Reshaping an antibody against a Microbacterium response regulator

We start with an antibody Fv, a pair of heavy and light variable domains, set against a response regulator transcription factor from Microbacterium, or possibly one domain of it. All the structures and binding outcomes here come from computation, and none has been measured.

The target: MPRRHSANPGALRVRPTLSPLPELTSREQEVLEALGEGKSTSEIAAALHLSVGTVKGYLSSIMAKWNARDRVQVIVLAVRSGALVLT

The starting design: VH: EVQLVESGGGLVQPGGSLRLSCVASGLTGSISLMSWVRQAPGKGLEWVSAIHTQTKKTYYSDSVKGRFTISRDSSMNTLYLQMDSLRVEDTAVYFCARAEIYVEDPSGPTYLWPDYWGQGTLVTVSS VL: QSVVTQPPSVSAAPGQKVTISCSGGSFNIGSNAVSWYQQLPGTAPKLLIYDDSNRASGIPDRFSGSKSGTSATLDITGLQTGDEADYYCGTWLDSSFSTVFGGGTKLTVL

Modelled complex:
Amino acid sequence: MPRRHSANPGALRVRPTLSPLPELTSREQEVLEALGEGKSTSEIAAALHLSVGTVKGYLSSIMAKWNARDRVQVIVLAVRSGALVLT
Amino acid sequence: EVQLVESGGGLVQPGGSLRLSCVASGLTGSISLMSWVRQAPGKGLEWVSAIHTQTKKTYYSDSVKGRFTISRDSSMNTLYLQMDSLRVEDTAVYFCARAEIYVEDPSGPTYLWPDYWGQGTLVTVSS
Amino acid sequence: QSVVTQPPSVSAAPGQKVTISCSGGSFNIGSNAVSWYQQLPGTAPKLLIYDDSNRASGIPDRFSGSKSGTSATLDITGLQTGDEADYYCGTWLDSSFSTVFGGGTKLTVL
């Protein structure tokens, strides 16, 4: 009998490790919400009274916290976790 | 280690009010759903209310909607349940519970289950 | 009332196996992950099983969960007197961030 494949009917399949999602700061949340409204980086910067460079910094921070490769993955994770509600 | 401690339970007459508190310690700073689950004597678990720790959005069961208000003070790591217009059927042990939100990977599903529970506080509504 | 049904009680002798069922519909158990909780007398619930079949940390492998269609099952083998407790299934409704619990099953070890 293989070590990993018990004959015991209660044996469970191995699952991938699950990762929790770190909380975002209030500013990161504002940037996330503006992104969810479809705003460009320039539009977010204008709406929040920030430079474009600062907005890109917040987006990079969100991507790092959530291990997301791009802003599309950020939006998917946000909607699935309830951090963002699309209307 | 996450610990949740409820307080504020007691005896109150129908139509009265009571405020429950749940002090949390050991939190990891992860997006979570903080909730109240109650258990009437000799009965099963009933979900009551929840608050999302990132958005602060609140959710209520139909049985308490309009009478109970959930809130959270993140600076004190404290969850509250304000219970107004109490009825005899609200008599229960009230548990505070936390469910971290987990992902398998960014393109996959999210997962949520209450994984930490307090020991509960008893609310008795009686004439 | 819960829309998820469990038998009110089950019993067996030490060393035996019990199966606790959790029956629902396509919109709860059929579409969402199932978790299982043990509640020892006078205590808070403790997570046993999450995502249908995964054991929580520290839970021995004599506890196992499975799901088929709209029905989930908790199996307990090698029963011990300390397993005497109430057992609840729960399912998360992702669109409303709420939990629906089964009515609970009292396990008696005779």
């Amino acid at each position: 009998m293989p070590r990993r494949h018990s004959a015991n009917p209660g044996a469970l399949r191995v699952r991938p490790t699950l990762s929790p999602l770190p909380e975002l700061t209030s500013r990161e949340q504002e940037v996330l919400e503006a992104l969810g409204e479809g705003k460009s980086t320039s539009e977010i910067a204008a709406a929040l009274h920030l430079s474009v460079g600062t907005v890109k910094g917040y987006l990079s921070s969100i991507m790092a916290k959530w291990n997301a490769r791009d802003r599309v993955q950020v939006i998917v994770l946000a909607v699935r976790s309830g951090a963002l509600v699309l209307t | 280690e996450v610990q949740l401690v409820e307080s504020g339970g007691g005896l109150v007459q129908p139509g009265g009010s009571l405020r429950l508190s749940c002090v949390a310690s050991g939190l990891t700073g992860s997006i979570s759903l903080m909730s109240w689950v109650r258990q009437a004597p000799g009965k099963g678990l009933e979900w009551v209310s929840a608050i999302h720790t990132q958005t602060k959005k609140t959710y209520y069961s139909d049985s308490v909607k309009g009478r109970f208000t959930i809130s959270r003070d993140s600076s004190m790591n404290t969850l509250y349940l304000q219970m107004d217009s109490l009825r005899v059927e609200d008599t229960a042990v009230y548990f505070c519970a936390r469910a971290e939100i987990y992902v398998e990977d960014p393109s996959g599903p999210t997962y949520l289950w209450p994984d930490y529970w307090g020991q509960g506080t008893l609310v008795t509504v009686s004439s | 009332q819960s829309v998820v049904t469990q038998p009110p009680s089950v019993s067996a002798a030490p060393g035996q196996k019990v199966t606790i069922s959790c029956s629902g519909g396509s919109f709860n158990i059929g579409s969402n992950a199932v978790s299982w909780y043990q509640q020892l007398p006078g205590t808070a619930p403790k997570l046993l099983i999450y995502d249908d079949s995964n054991r929580a940390s520290g839970i021995p492998d004599r506890f196992s969960g499975s799901k088929s269609g709209t029905s989930a099952t908790l199996d307990i083998t090698g029963l011990q007197t300390g397993d005497e407790a109430d057992y609840y299934c729960g399912t998360w409704l992702d669109s409303s961030f709420s939990t629906v619990f089964g009515g609970g099953t009292k396990l008696t070890v005779l």

Antibody residues carry H: or L: for the heavy or light chain and are numbered sequentially along each chain, while target residues have no prefix. CDR-H1 and CDR-H3 make backbone hydrogen bonds to the target's S19 to E23 stretch, and CDR-H3 also reaches the helix bearing Q73, L77 and R80. CDR-H2 touches E23, L24, Q29 and S81 to A83, and the light chain contacts R15, S81 and G82. Each design is compared with the best so far, which we call the template.

We begin with H:T53A, which replaces a CDR-H2 threonine that hydrogen bonds to E23. Predicted binding is weaker. Alanine holds no contact, and neighbouring H:Q54 lets go of Q29, despite small gains elsewhere. The hydroxyl probably helps position this part of the loop.

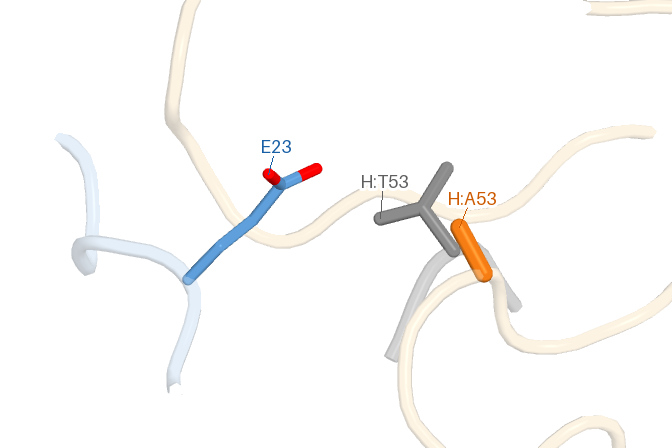
H:T53A beside E23, with the old side chain in gray, the new one in orange and target residues in blue. In every panel, a dashed line is a polar contact in that particular model; the text counts only contacts that most of the models share.

In the same loop, take H:H52Y/H:T55D. The histidine hydrogen bonds to the S81 backbone and rests on G82, and the threonine lies against A83. Predicted binding is much weaker, with no reliable pose to inspect. A larger ring or a new charge may fit poorly here, but we cannot separate them.

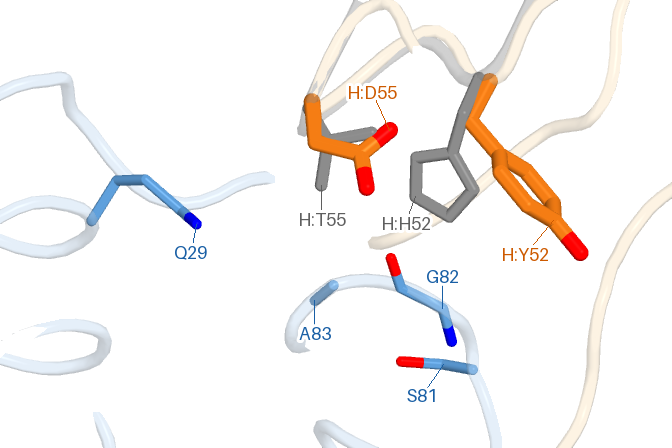
H:H52Y/H:T55D, laid onto the template's pose, near Q29, S81, G82 and A83.

H:P106W replaces a CDR-H3 proline that sits against Q73 and L77. This leaves predicted binding about the same. Tryptophan keeps both contacts and adds V76, but the pose shifts and L:F97 leaves S81, so gains and losses may cancel.

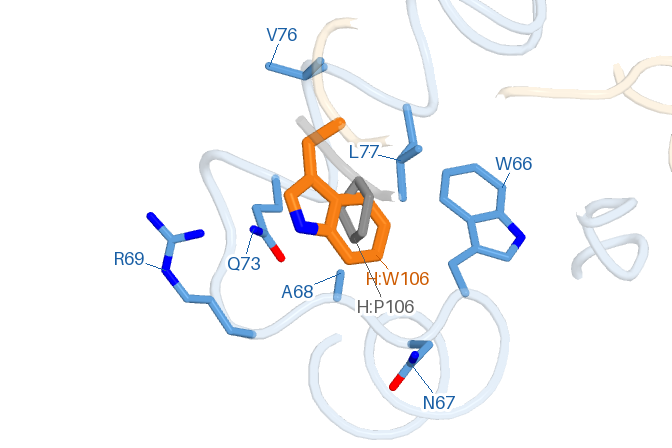
H:P106W with Q73, V76, L77 and nearby target residues.

Now consider H:S30T/L:Y50S. The CDR-H1 serine only grazes P20 to E23, and the framework tyrosine has no lasting contact. There is no real change in predicted binding. The pose moves and threonine settles against P20 and L21, to no evident benefit, while L:S50 stays clear of the target.

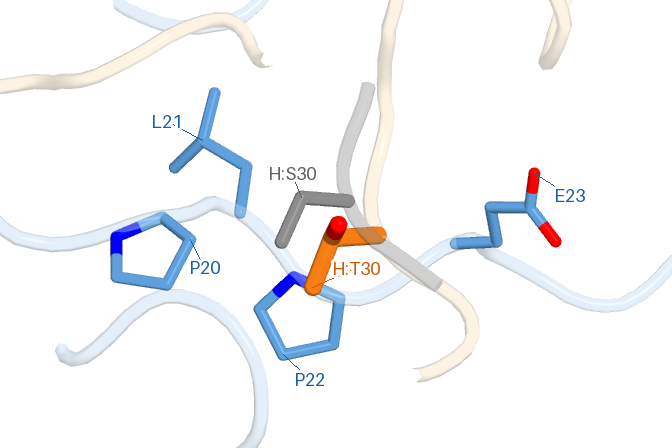
H:S30T alongside P20, L21, P22 and E23.

With H:Y111S, we replace a CDR-H3 tyrosine that leans on L18. Predicted binding is stronger, and this becomes the template. Serine holds no contact of its own, but H:S30 and H:E100 now reach P20, while contacts from H:P106 to L77 and from L:F97 to S81 lapse. Removing the ring may let the loop settle more comfortably.

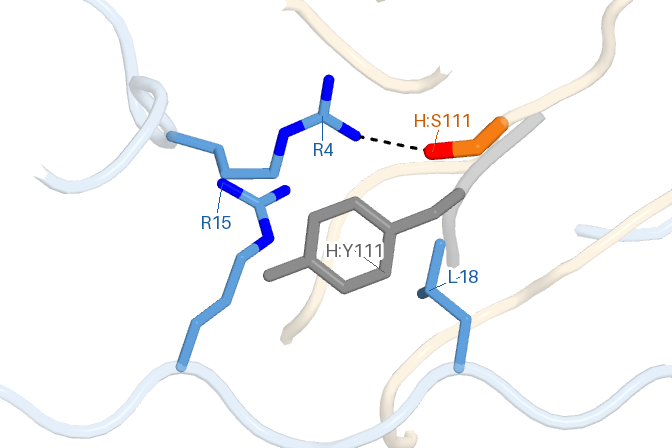
H:Y111S near R4, R15 and L18.

Next comes H:P106Y/L:D51W. In this template the proline touches Q73 and V76 and makes a backbone hydrogen bond to R80, while the CDR-L2 aspartate forms a salt bridge with R15. The pair makes predicted binding stronger, so both carry forward. Tyrosine lies against S19 and N67, and tryptophan covers R15, P16 and L18, with a backbone hydrogen bond to R15. H:D105 also gains a contact with P16 and hydrogen bonds to the T17 backbone. Losing proline's constraint may let the loop extend its backbone pairing, though either replacement could contribute.

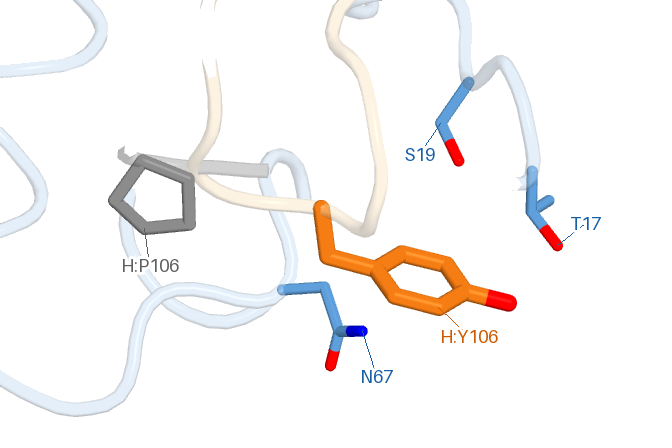
H:P106Y near T17, S19 and N67, with the old binder laid onto the new pose.

H:D105T/H:G108A changes that aspartate on P16 and T17, along with a glycine whose backbone bonds to R80. Predicted binding holds about level. Threonine moves to Q73 and L77, alanine keeps the R80 bond and touches L18, and H:Y106 leaves S19 and N67. The loop seems to have a comparable alternative arrangement, and we keep the template.

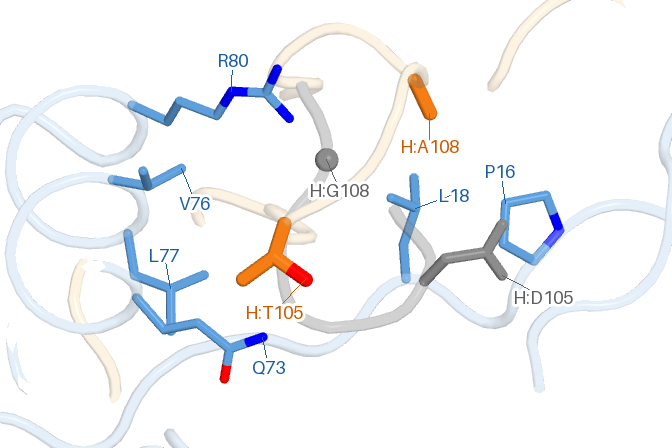
H:D105T/H:G108A with P16, L18, Q73, L77 and R80, the old binder laid onto the new pose.

In H:H52L/H:Y106F, the histidine on S81 and G82 changes together with the tyrosine on S19 and N67. The result is weaker predicted binding. Leucine still touches G82 but cannot make the hydrogen bond to S81, and phenylalanine lies over Q73 and V76 instead. Either lost polar group could matter.

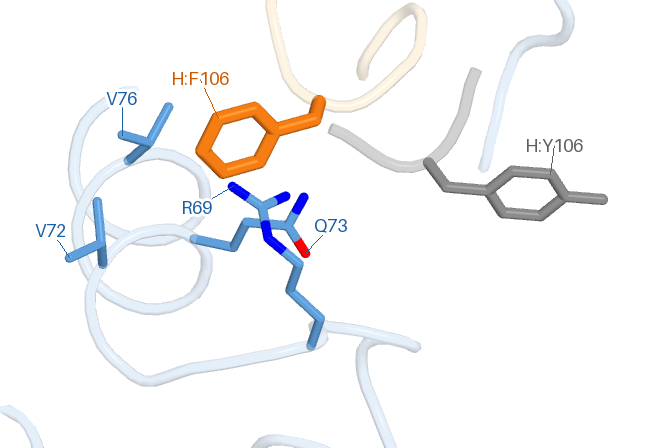
H:Y106F near R69, V72, Q73 and V76, with the old binder laid onto the new pose.

H:T55K puts lysine in place of the threonine against A83. Predicted binding comes out much weaker. Yet lysine keeps that contact and adds a salt bridge to E33, while L:N54 loses its hydrogen bond to R15. The contacts do not explain so large a drop, though this turn may prefer a short, neutral residue.

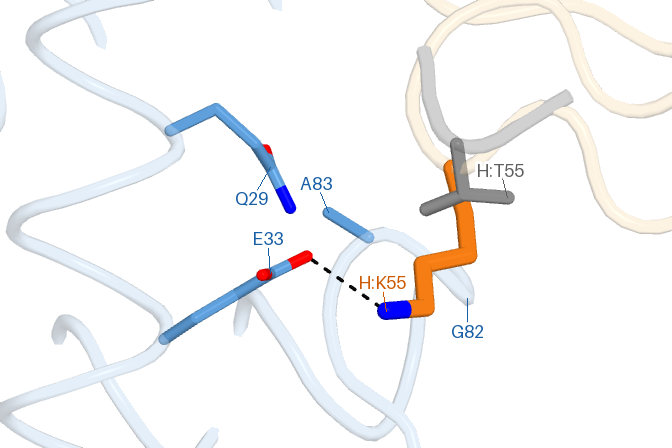
H:T55K with Q29, E33, G82 and A83.

We turn to H:H52S/L:W51E, replacing the histidine at S81 and G82 and the tryptophan over R15, P16 and L18. Here predicted binding is much weaker. Serine loses hold of the target, glutamate touches only L18, and H:D105 gives up part of its grip on P16 and T17. Loosening two separate patches probably adds up.

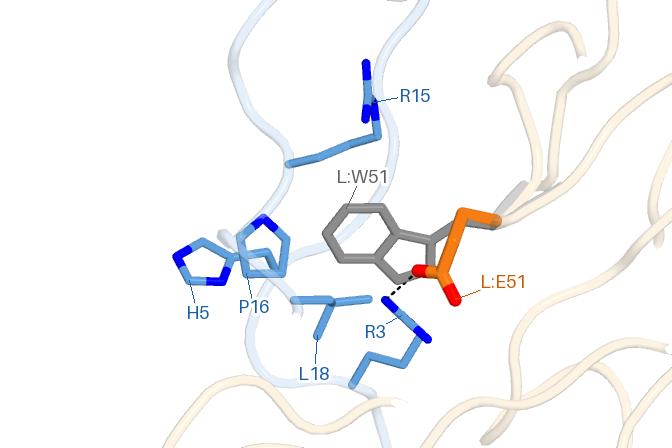
L:W51E near R15, P16 and L18.

H:E104W exchanges a CDR-H3 glutamate that rests on P16. With it, predicted binding is weaker. Tryptophan covers P16 and L18, and H:Y106 gains a hydrogen bond to Q73, but H:D105 loses P16 and T17. The bulky ring may displace its neighbour without offering enough in return.

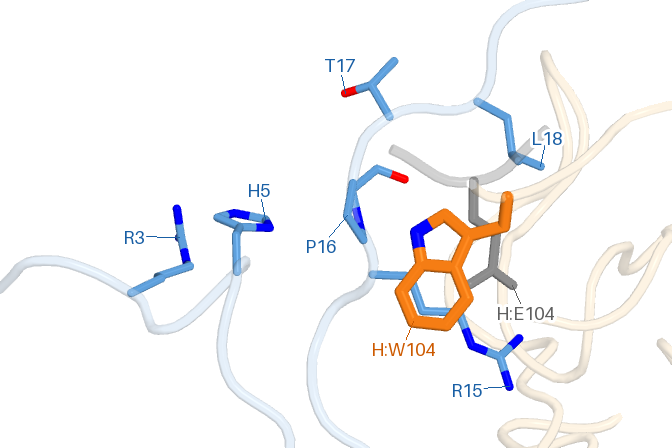
H:E104W beside R15, P16, T17 and L18.

H:Y106P/H:S111I restores proline where tyrosine touches S19 and N67, and replaces a serine with no steady contact. Much weaker binding is predicted. Proline returns to Q73, V76 and R80, isoleucine meets L18, and H:D105 comes away from P16 and T17. This undoes features of both earlier gains, so loop constraint, bulk at H:111 or both may be responsible.

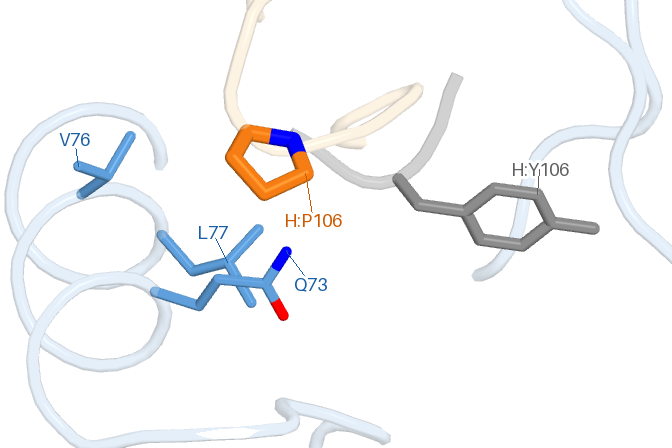
H:Y106P near Q73, V76 and L77, with the old binder laid onto the new pose.

Then there is H:H52E/H:Y102M, changing the histidine on S81 and G82 and a CDR-H3 tyrosine spread across L18, S19 and P20. Predicted binding is far weaker, and no dependable pose emerges. Glutamate would not normally donate a hydrogen bond to a backbone carbonyl, and methionine lacks the ring's flat face, so either could be costly.

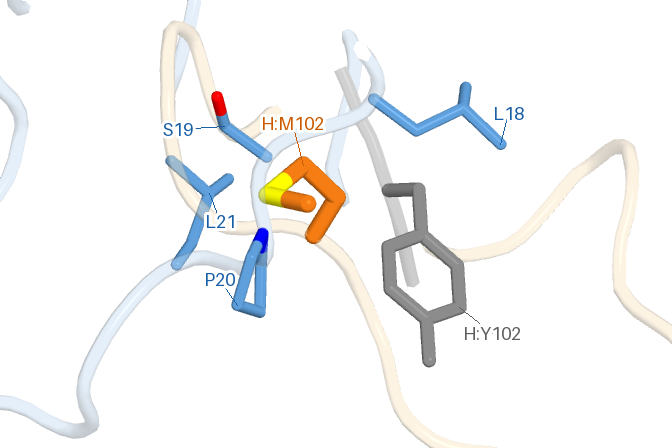
H:Y102M, laid onto the template's pose, beside L18, S19, P20 and L21.

In H:I101Q/L:D52T, the isoleucine rests against S81 and the CDR-L2 aspartate has no regular partner. This design is predicted to bind much more weakly. Glutamine keeps S81 and adds a backbone hydrogen bond with L21, and threonine stays out of contact. However, H:D105 loosens and H:T110 loses its bond to R80. A polar side chain may unsettle CDR-H3, or the lost negative charge may matter near the target's arginines.

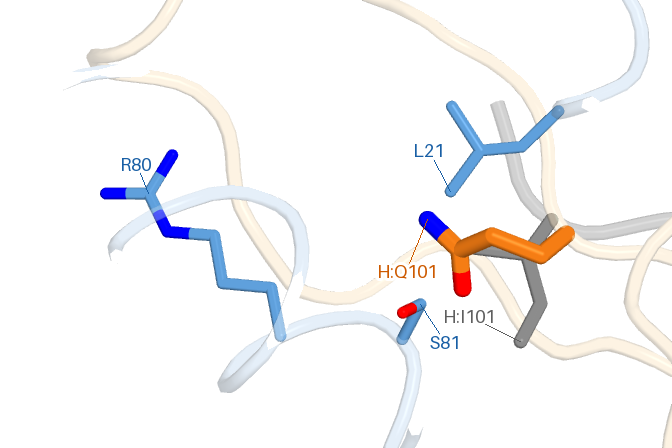
H:I101Q with L21, R80 and S81.

L:A33P/L:W51D changes a CDR-L1 alanine with no lasting contact and returns the tryptophan on R15, P16 and L18 to aspartate. Predicted binding is weaker than the template's. The salt bridge to R15 reappears and proline makes no contact, while H:D105 loses P16 and T17. Proline might disturb the neighbouring loops, or the ring might be missed.

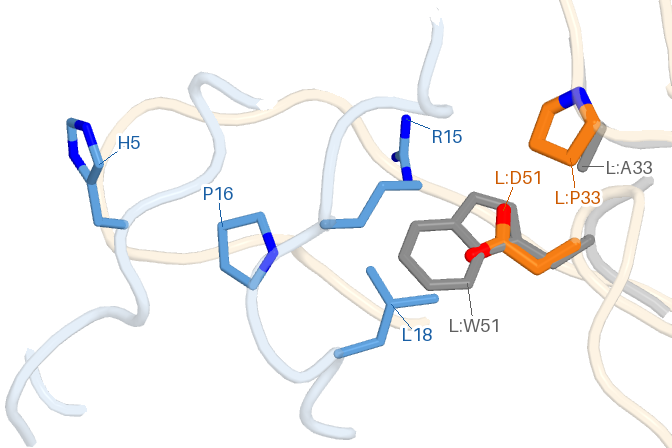
L:A33P/L:W51D near H5, R15, P16 and L18.

H:T110I/L:W51D pairs the same reversal with replacement of a CDR-H3 threonine that lies against R80 and hydrogen bonds to its backbone. This time predicted binding is stronger, and we have a new template. Isoleucine stays against R80 without the hydrogen bond, L:D51 forms a salt bridge with R4, and H:Y106 leaves N67. H:D105 keeps P16 and T17. Isoleucine may suit arginine's hydrocarbon stem, though its share is not isolated. The tryptophan is evidently dispensable in this setting.

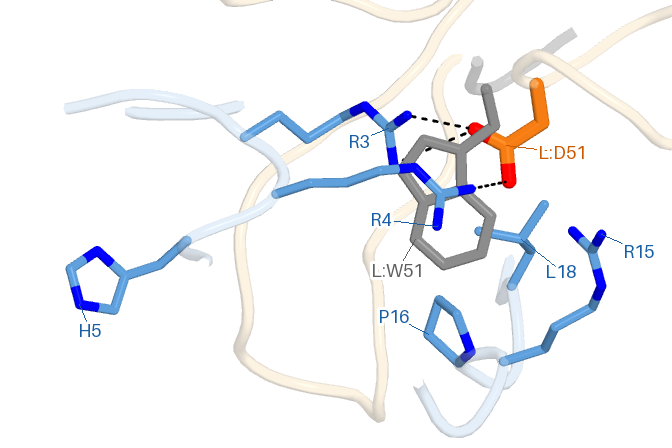
L:W51D with R3, R4, R15, P16 and L18.

That design is the best overall, with much stronger predicted binding than the start and a confidently modelled interface. Its net changes, H:P106Y/H:T110I/H:Y111S, all lie in CDR-H3.

The final design: VH: EVQLVESGGGLVQPGGSLRLSCVASGLTGSISLMSWVRQAPGKGLEWVSAIHTQTKKTYYSDSVKGRFTISRDSSMNTLYLQMDSLRVEDTAVYFCARAEIYVEDYSGPISLWPDYWGQGTLVTVSS VL: QSVVTQPPSVSAAPGQKVTISCSGGSFNIGSNAVSWYQQLPGTAPKLLIYDDSNRASGIPDRFSGSKSGTSATLDITGLQTGDEADYYCGTWLDSSFSTVFGGGTKLTVL

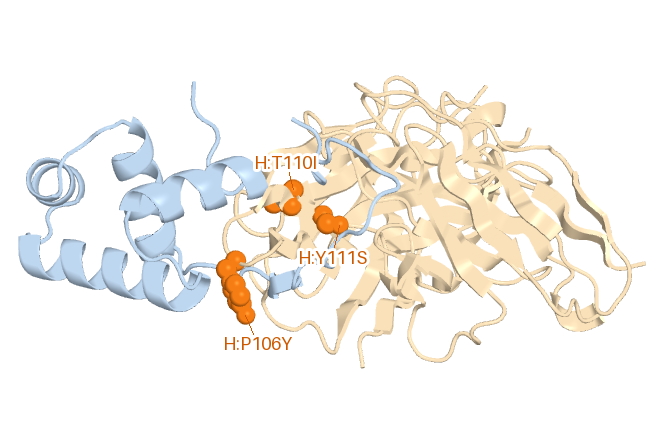
The final complex, with the target in pale blue, the binder in pale orange and side chains that differ from the start as orange spheres.

So what does this target want? The predictions favor backbone pairing along T17 to E23, supplied by H:D105, H:V103, H:I31 and H:G29, with the H:Y102 ring across L18 to P20 and hydrophobic side chains at H:31 and H:103 against L21. In CDR-H2 they favor a hydroxyl at H:53 for E23, H:Q54 reaching L24 and Q29, and a short, neutral H:55 against A83. Histidine at H:52 looks worth keeping for S81, since every design replacing it has weaker predicted binding, although each carries a second replacement.

In CDR-H3, the predictions favor a small residue at H:111 and, in the combinations tried, tyrosine at H:106 and isoleucine at H:101 and H:110, the last two against S81 and R80. In the best model, the light chain's aspartates L:D51 and L:D52 meet R4, and L:N54 bonds to R15. The predictions argue against lysine at H:55 and bulk at H:104 or H:111. They also warn against judging a replacement by its own new contacts, since an added ring or salt bridge can come with losses elsewhere in the interface.